Engineer: Which surface does this nanobody cover on its target, a winged helix-turn-helix transcriptional regulator from Thermomonosporaceae?

The target: MMVELDGEAPLRVQLADLVAARIADGTYPPRTAIPSGAELAAECDVSPRTATEAVKILKARGLVRGVPGKAVIVKADALDVLESTAPEAG

The starting binder: EVQLVESGGGTVQPGGSLRLSCEVSGTIPGRTAWGWDRQAPGKQRELVATITRRGHTNYADSVKGRFAISRDKDKNTVYLEMNNLKPEDTAVYYCDVSNRYPDSDDEEFSWGQGTQVTVSS

Co-folded model of the target and the binder:
Amino acid sequence: MMVELDGEAPLRVQLADLVAARIADGTYPPRTAIPSGAELAAECDVSPRTATEAVKILKARGLVRGVPGKAVIVKADALDVLESTAPEAG
Amino acid sequence: EVQLVESGGGTVQPGGSLRLSCEVSGTIPGRTAWGWDRQAPGKQRELVATITRRGHTNYADSVKGRFAISRDKDKNTVYLEMNNLKPEDTAVYYCDVSNRYPDSDDEEFSWGQGTQVTVSS
């Protein structure tokens, strides 16, 4: 099933937020692989570049490790990171 | 430098229980998670359970509902309670600590020498 990214933020940010939400809810457990950039791009109907940029955002947030286009692994303490980086007031 | 000392292993009958302990000493910089891995003879090391500094836990499917990881912050100790043990749980169990610096893409893991758990009839 394809997921629509139809919010106001750039697609790369929306995809990164989707993956972060899946890490938060246990869909992608710590120390396991997330879907490849190609798989994420196909699921969300976005370009491979958008998926690569989303992974870079996730790495910068400290949630995952690995190389673009290869296995990308959820970091062992990702859930603590998500707890400490809650969205701004809203 | 982090040092880890596992204890509590032993031999039990199927259906039995054990509690593993891991004393963690030294400085743990930055972001940290603790865990238990295991390695059975002839098999690759596999993740069993993790717990984060804030208490988030995760378990391998093969042990969910049977094993519980916990932490005593005051004693700097991590525990693995193992219930309803099965022969396939036989392995050397390793405590681990993931350490990393904010600017690193890699996670650093430290782990101890391991403690043997044997489940036999």

Analyst: It covers a patch of mixed charge. The binder's CDR2 meets an acidic helix at target D80 and E83, CDR1 lies near target A76 and D77, and CDR3 reaches the basic target residues R65 and K75. Framework and CDR3 side chains surround target R31. Numbering is sequential along each chain, and the binder has its own R31. All structures and binding outcomes here are computed, not measured.

Engineer: What do N58S, S98V and N99E do?

Analyst: The variant is predicted to bind better and becomes the baseline. In CDR3, V98 rests against target A76, which serine only grazed, so a better nonpolar fit may contribute. Binder S58 keeps the contact with target P30, while position 99 has no lasting partner. Neighboring contacts also shift, and no change can be credited alone.

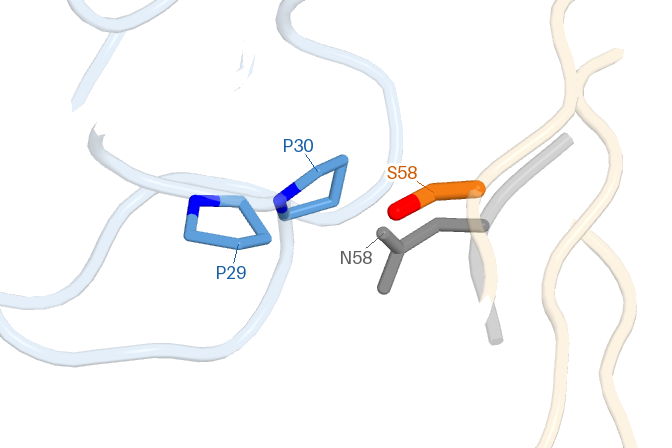
N58S near target P29 and P30, with the old side chain gray, the new one orange and target residues blue. Dashes in these pictures mark polar contacts in a single prediction; only those that persist from model to model count as bonds in the text.

Engineer: How about T52R and G55D in CDR2?

Analyst: The calculation strongly disfavors them. Binder T52 hydrogen-bonds to target D80, and G55 lies just beside that acid. Arginine may crowd the site and aspartate may repel it, but there is no reliable pose to confirm either.

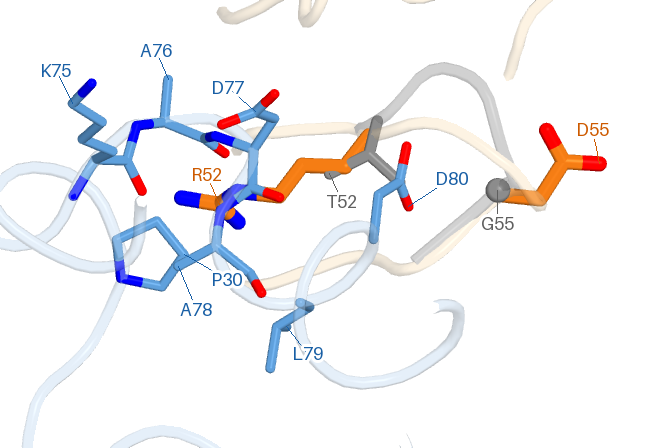
T52R and G55D overlaid on the baseline pose near target D77, L79 and D80.

Engineer: And R54T, G55I and F109Y?

Analyst: That variant is predicted to bind far worse. Binder T54 hydrogen-bonds to target D80 and E83, but loses arginine's salt bridge with E83 and its reach to target S84. Binder I55 finds no stable partner, and Y109 still lies against target R31. Losing glycine's flexibility might also strain CDR2.

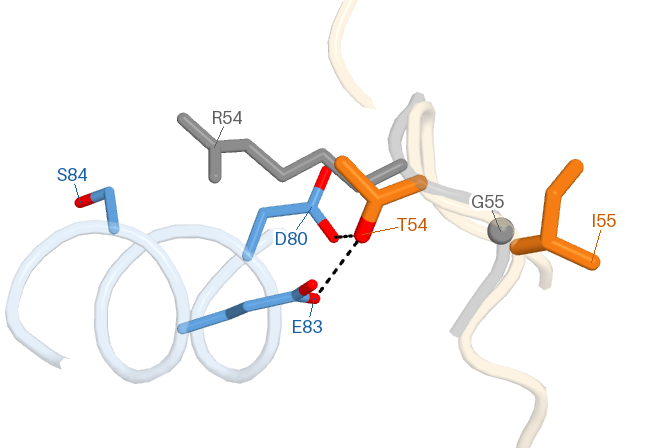
R54T and G55I beside target D80, E83 and S84.

Engineer: What happens with H56M and D105Y?

Analyst: They are heavily disfavored by the calculation. Binder M56 still touches target L79 but gives up histidine's contacts with D80 and E83. In CDR3, tyrosine loses aspartate's salt bridge and backbone hydrogen bond to target K75. Binder R54 loses its salt bridge too, so polar losses in both loops probably add up.

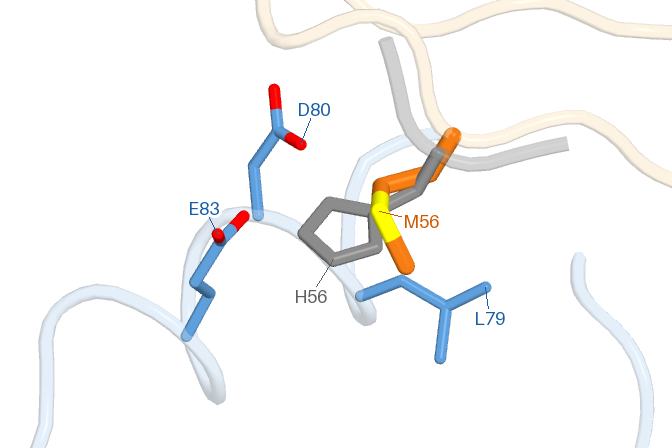
H56M beside target L79, D80 and E83.

Engineer: Suppose the changes are T32H, A33L and T50W?

Analyst: Predicted binding is much worse, with no dependable pose. In the baseline, binder T32 touches target D77, A33 sits against target A76, and T50 skims target P30 and R31. All the replacements are larger, which suggests crowding.

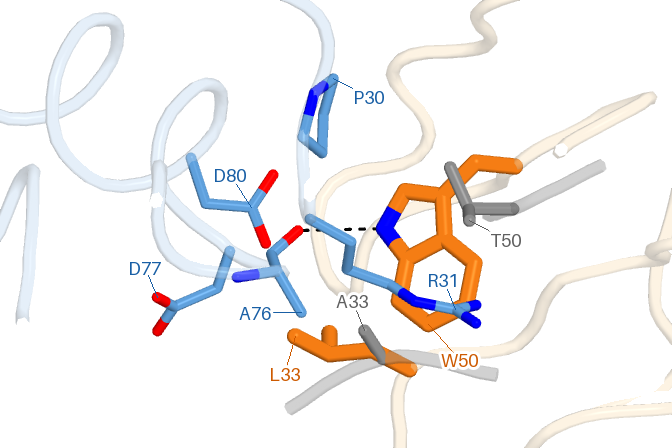
T50W and A33L with target P30, R31, A76 and D77.

Engineer: What about A33Q, R54K and D96E?

Analyst: The calculation strongly disfavors this variant and cannot place it reliably. Binder K54 and E96 retain the charges that paired with target E83 and R31, respectively. Glutamine may be too large for alanine's place against target A76, though its effect is not isolated.

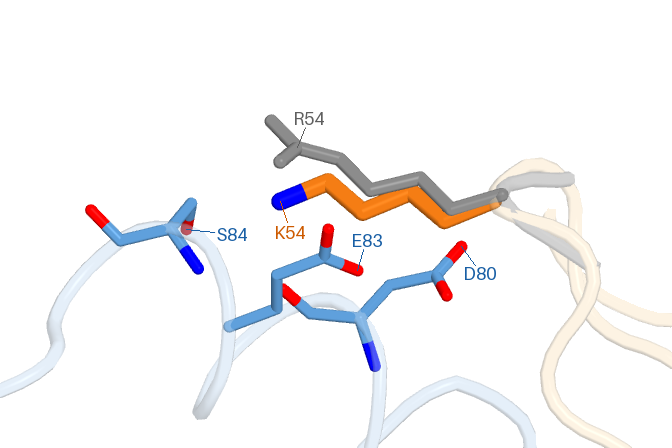
R54K overlaid on the baseline pose near target D80, E83 and S84.

Engineer: How do G30I and R53S fare?

Analyst: They are predicted to bind worse. Binder position 30 has no persistent contact either way, and position 53 holds target D80 through its backbone, as serine still does. The contacts do not explain the decline.

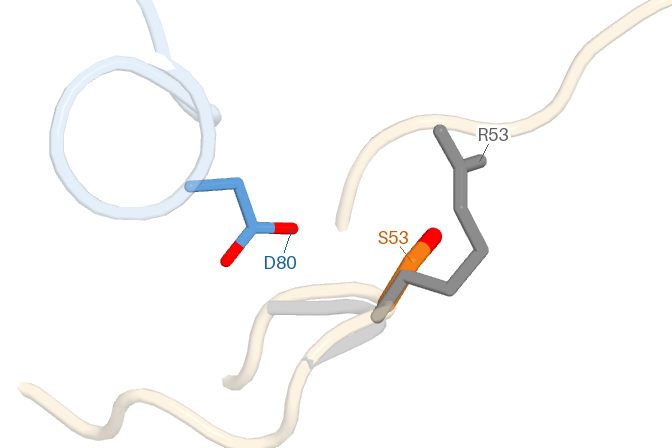
R53S beside target D80.

Engineer: And R53S combined with R54K and G55I?

Analyst: That combination is disfavored by the calculation. The backbone bonds to target D80 survive, but lysine trades the salt bridge with target E83 for a hydrogen bond to S84. Binder I55 makes no lasting contact, and T32 leaves target D77. Any of the changes could be responsible.

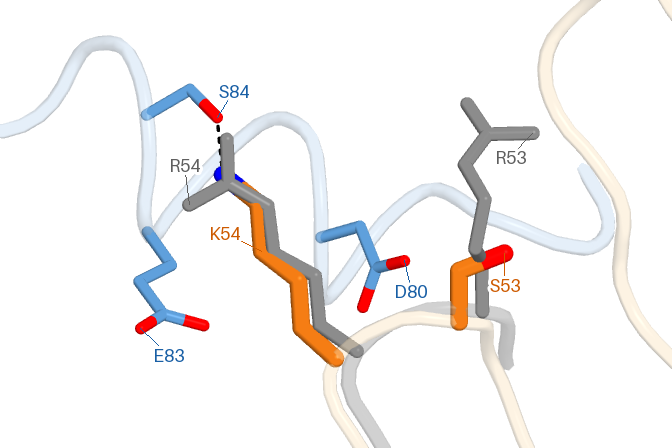
R54K and R53S near target D80, E83 and S84.

Engineer: What do R54Q and E107M give?

Analyst: A variant predicted to bind far worse. Binder Q54 keeps its hold on target D80 but no longer reaches E83 or S84. In CDR3, E107 forms a salt bridge with target R65 and a hydrogen bond to the backbone of target A76, whereas methionine only leans on target K75. Removing complementary charges on both the acidic and basic sides of the patch is a plausible cause.

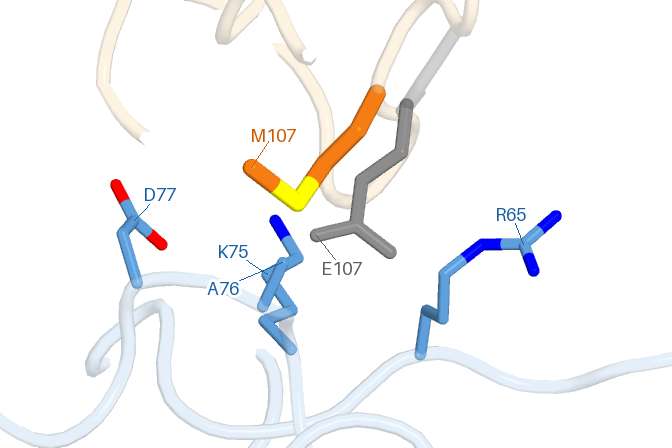
E107M among target R65, K75, A76 and D77.

Engineer: What if R54K comes with D96Y?

Analyst: Predicted binding is about the same, so the baseline stays. Lysine again loses the bridge to target E83 and bonds to S84. Binder Y96 replaces a salt bridge to target R31 with a hydrogen bond and packing. Either these bridges are dispensable or the changes offset each other.

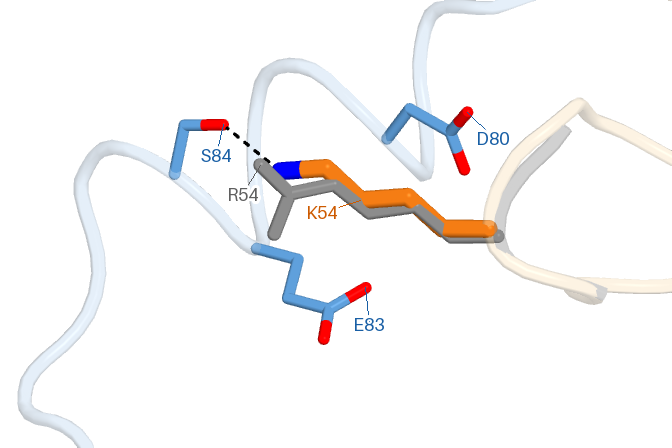
R54K beside target D80, E83 and S84.

Engineer: And R54Y with R100K?

Analyst: The calculation has no clear preference, and the baseline is kept. Binder Y54 lies along target D80 and E83 and retains the backbone bond, which suggests that reach may matter more than charge there. In CDR3, K100 preserves the salt bridge with target D77, though it loses arginine's hydrogen bond to target G62 and its packing against K75.

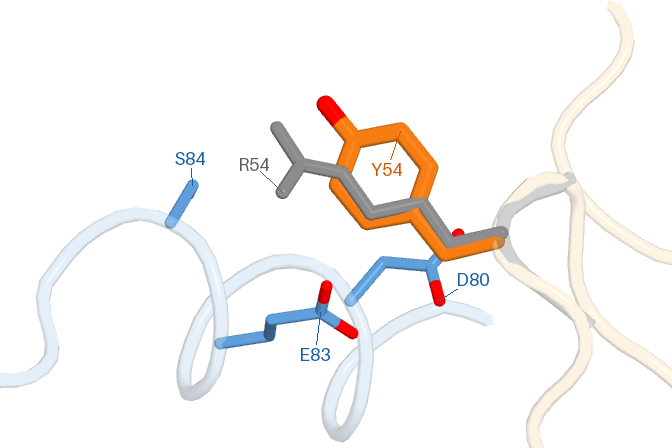
R54Y beside target D80, E83 and S84.

Engineer: How does the pair A33W and R100Y do?

Analyst: It is sharply disfavored by the calculation, with no trustworthy pose. Tyrosine cannot make the salt bridge that binder R100 has with target D77, and tryptophan is a very large substitute for the methyl group facing target A76. Every variant so far that enlarges binder A33 lacks a reliable pose, which points to limited room, although each carries other changes.

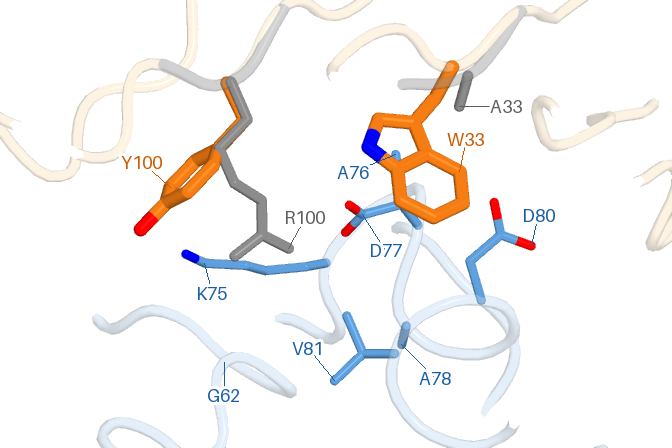
R100Y and A33W overlaid on the baseline pose near target G62, K75, A76 and D77.

Engineer: What about T52R together with S58F?

Analyst: This variant is predicted to bind much worse, and its placement is uncertain. Both changes put bulk where small CDR2 residues meet the target, threonine at target D80 and serine at target P30. With the earlier T52R variant, this hints that an opposite charge facing D80 is little help if the side chain does not fit.

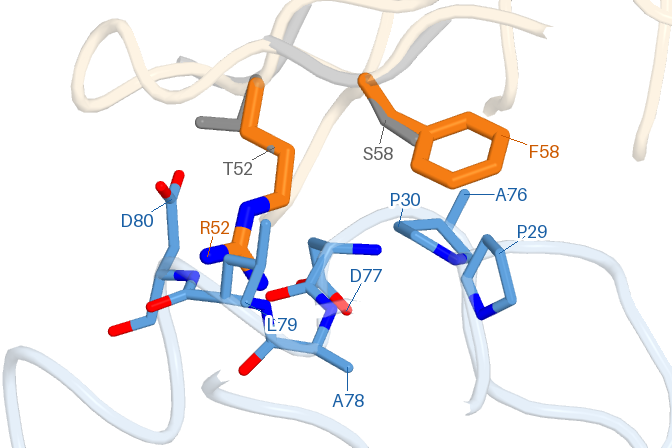
T52R and S58F overlaid on the baseline pose near target P30, D77 and D80.

Engineer: What happens with D96N and E108L in CDR3?

Analyst: The calculation favors them, and both join the baseline. Binder N96 gives up the salt bridge and only brushes target R31, while position 108 has no regular partner before or after. The contacts do not account for the gain. Removing two acids might lower the cost of shedding water or alter the loop's shape, but that is conjecture.

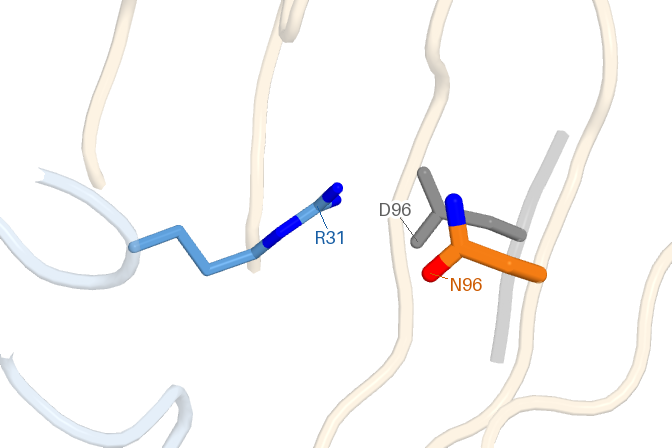
D96N beside target R31.

Engineer: And T32Y, H56F and F109D?

Analyst: They are predicted to bind far worse. Binder Y32 loses touch with target D77. Binder F56 covers target L79, D80 and E83 but cannot make histidine's hydrogen bond, and R54 loses its bridge to E83, as it does alongside M56. Binder D109 fails to engage target R31 despite its opposite charge, so an aromatic ring seems the better partner for that arginine.

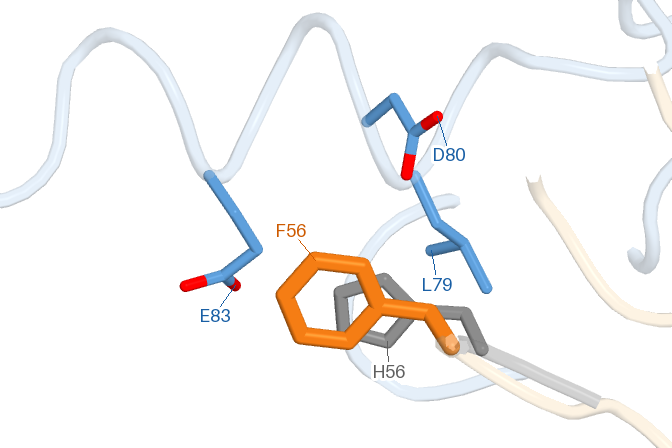
H56F beside target L79, D80 and E83.

Engineer: How do R100N and D105E fare?

Analyst: The variant is predicted to bind better and replaces the baseline. Binder E105, one carbon longer than aspartate, adds a salt bridge with target K59 while keeping contacts with target R65, G66 and K75. Binder N100 gives up the links to target D77 and G62, but hydrogen-bonds to target K75 instead of placing a positive charge beside it. Binder R31 takes over the bond to G62 and settles against D77 as binder T32 leaves it. Both the new bridge and reduced repulsion may contribute.

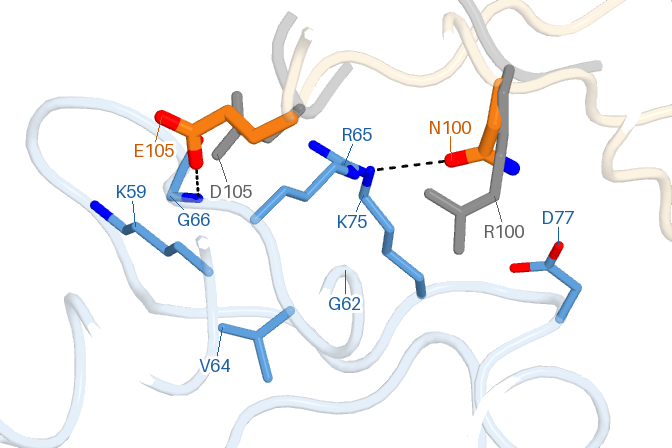
D105E and R100N near target K59, G62, R65, K75 and D77.

Engineer: Which design comes out best overall?

Analyst: That last baseline, carrying N58S, D96N, S98V, N99E, R100N, D105E and E108L. It is predicted to bind far better than the starting binder, and its interface is modelled with confidence.

Its sequence: EVQLVESGGGTVQPGGSLRLSCEVSGTIPGRTAWGWDRQAPGKQRELVATITRRGHTSYADSVKGRFAISRDKDKNTVYLEMNNLKPEDTAVYYCNVVENYPDSEDELFSWGQGTQVTVSS

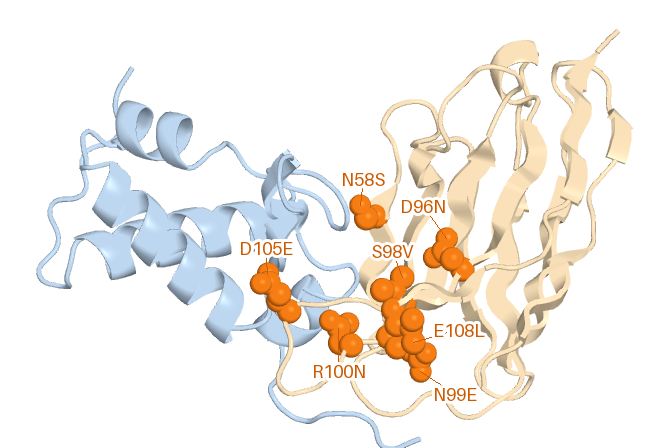
The final complex, with the target pale blue, the binder pale orange and side chains that differ from the start as orange spheres.

Engineer: So what does this target want from a binder?

Analyst: The predictions favor acids on its basic side, with binder E105 reaching target K59 and E107 pairing with target R65, plus a neutral, polar N100 beside target K75. Target A76 suits compact nonpolar partners, binder A33 and V98, while binder R31 pairs with target D77. Along the acidic helix, they favor a small hydrogen-bonding T52, a long side chain at 54 and a histidine at 56 that bonds to target E83. Target R31 is held by binder D37, L47 and an aromatic F109, and seems not to need a second acid at 96.

They disfavor variants that add bulk at binder positions 33 or 52, replace R53 or G55, or put hydrophobic side chains at 56, 105 or 107. Because the changes come in groups, each of these preferences remains an inference.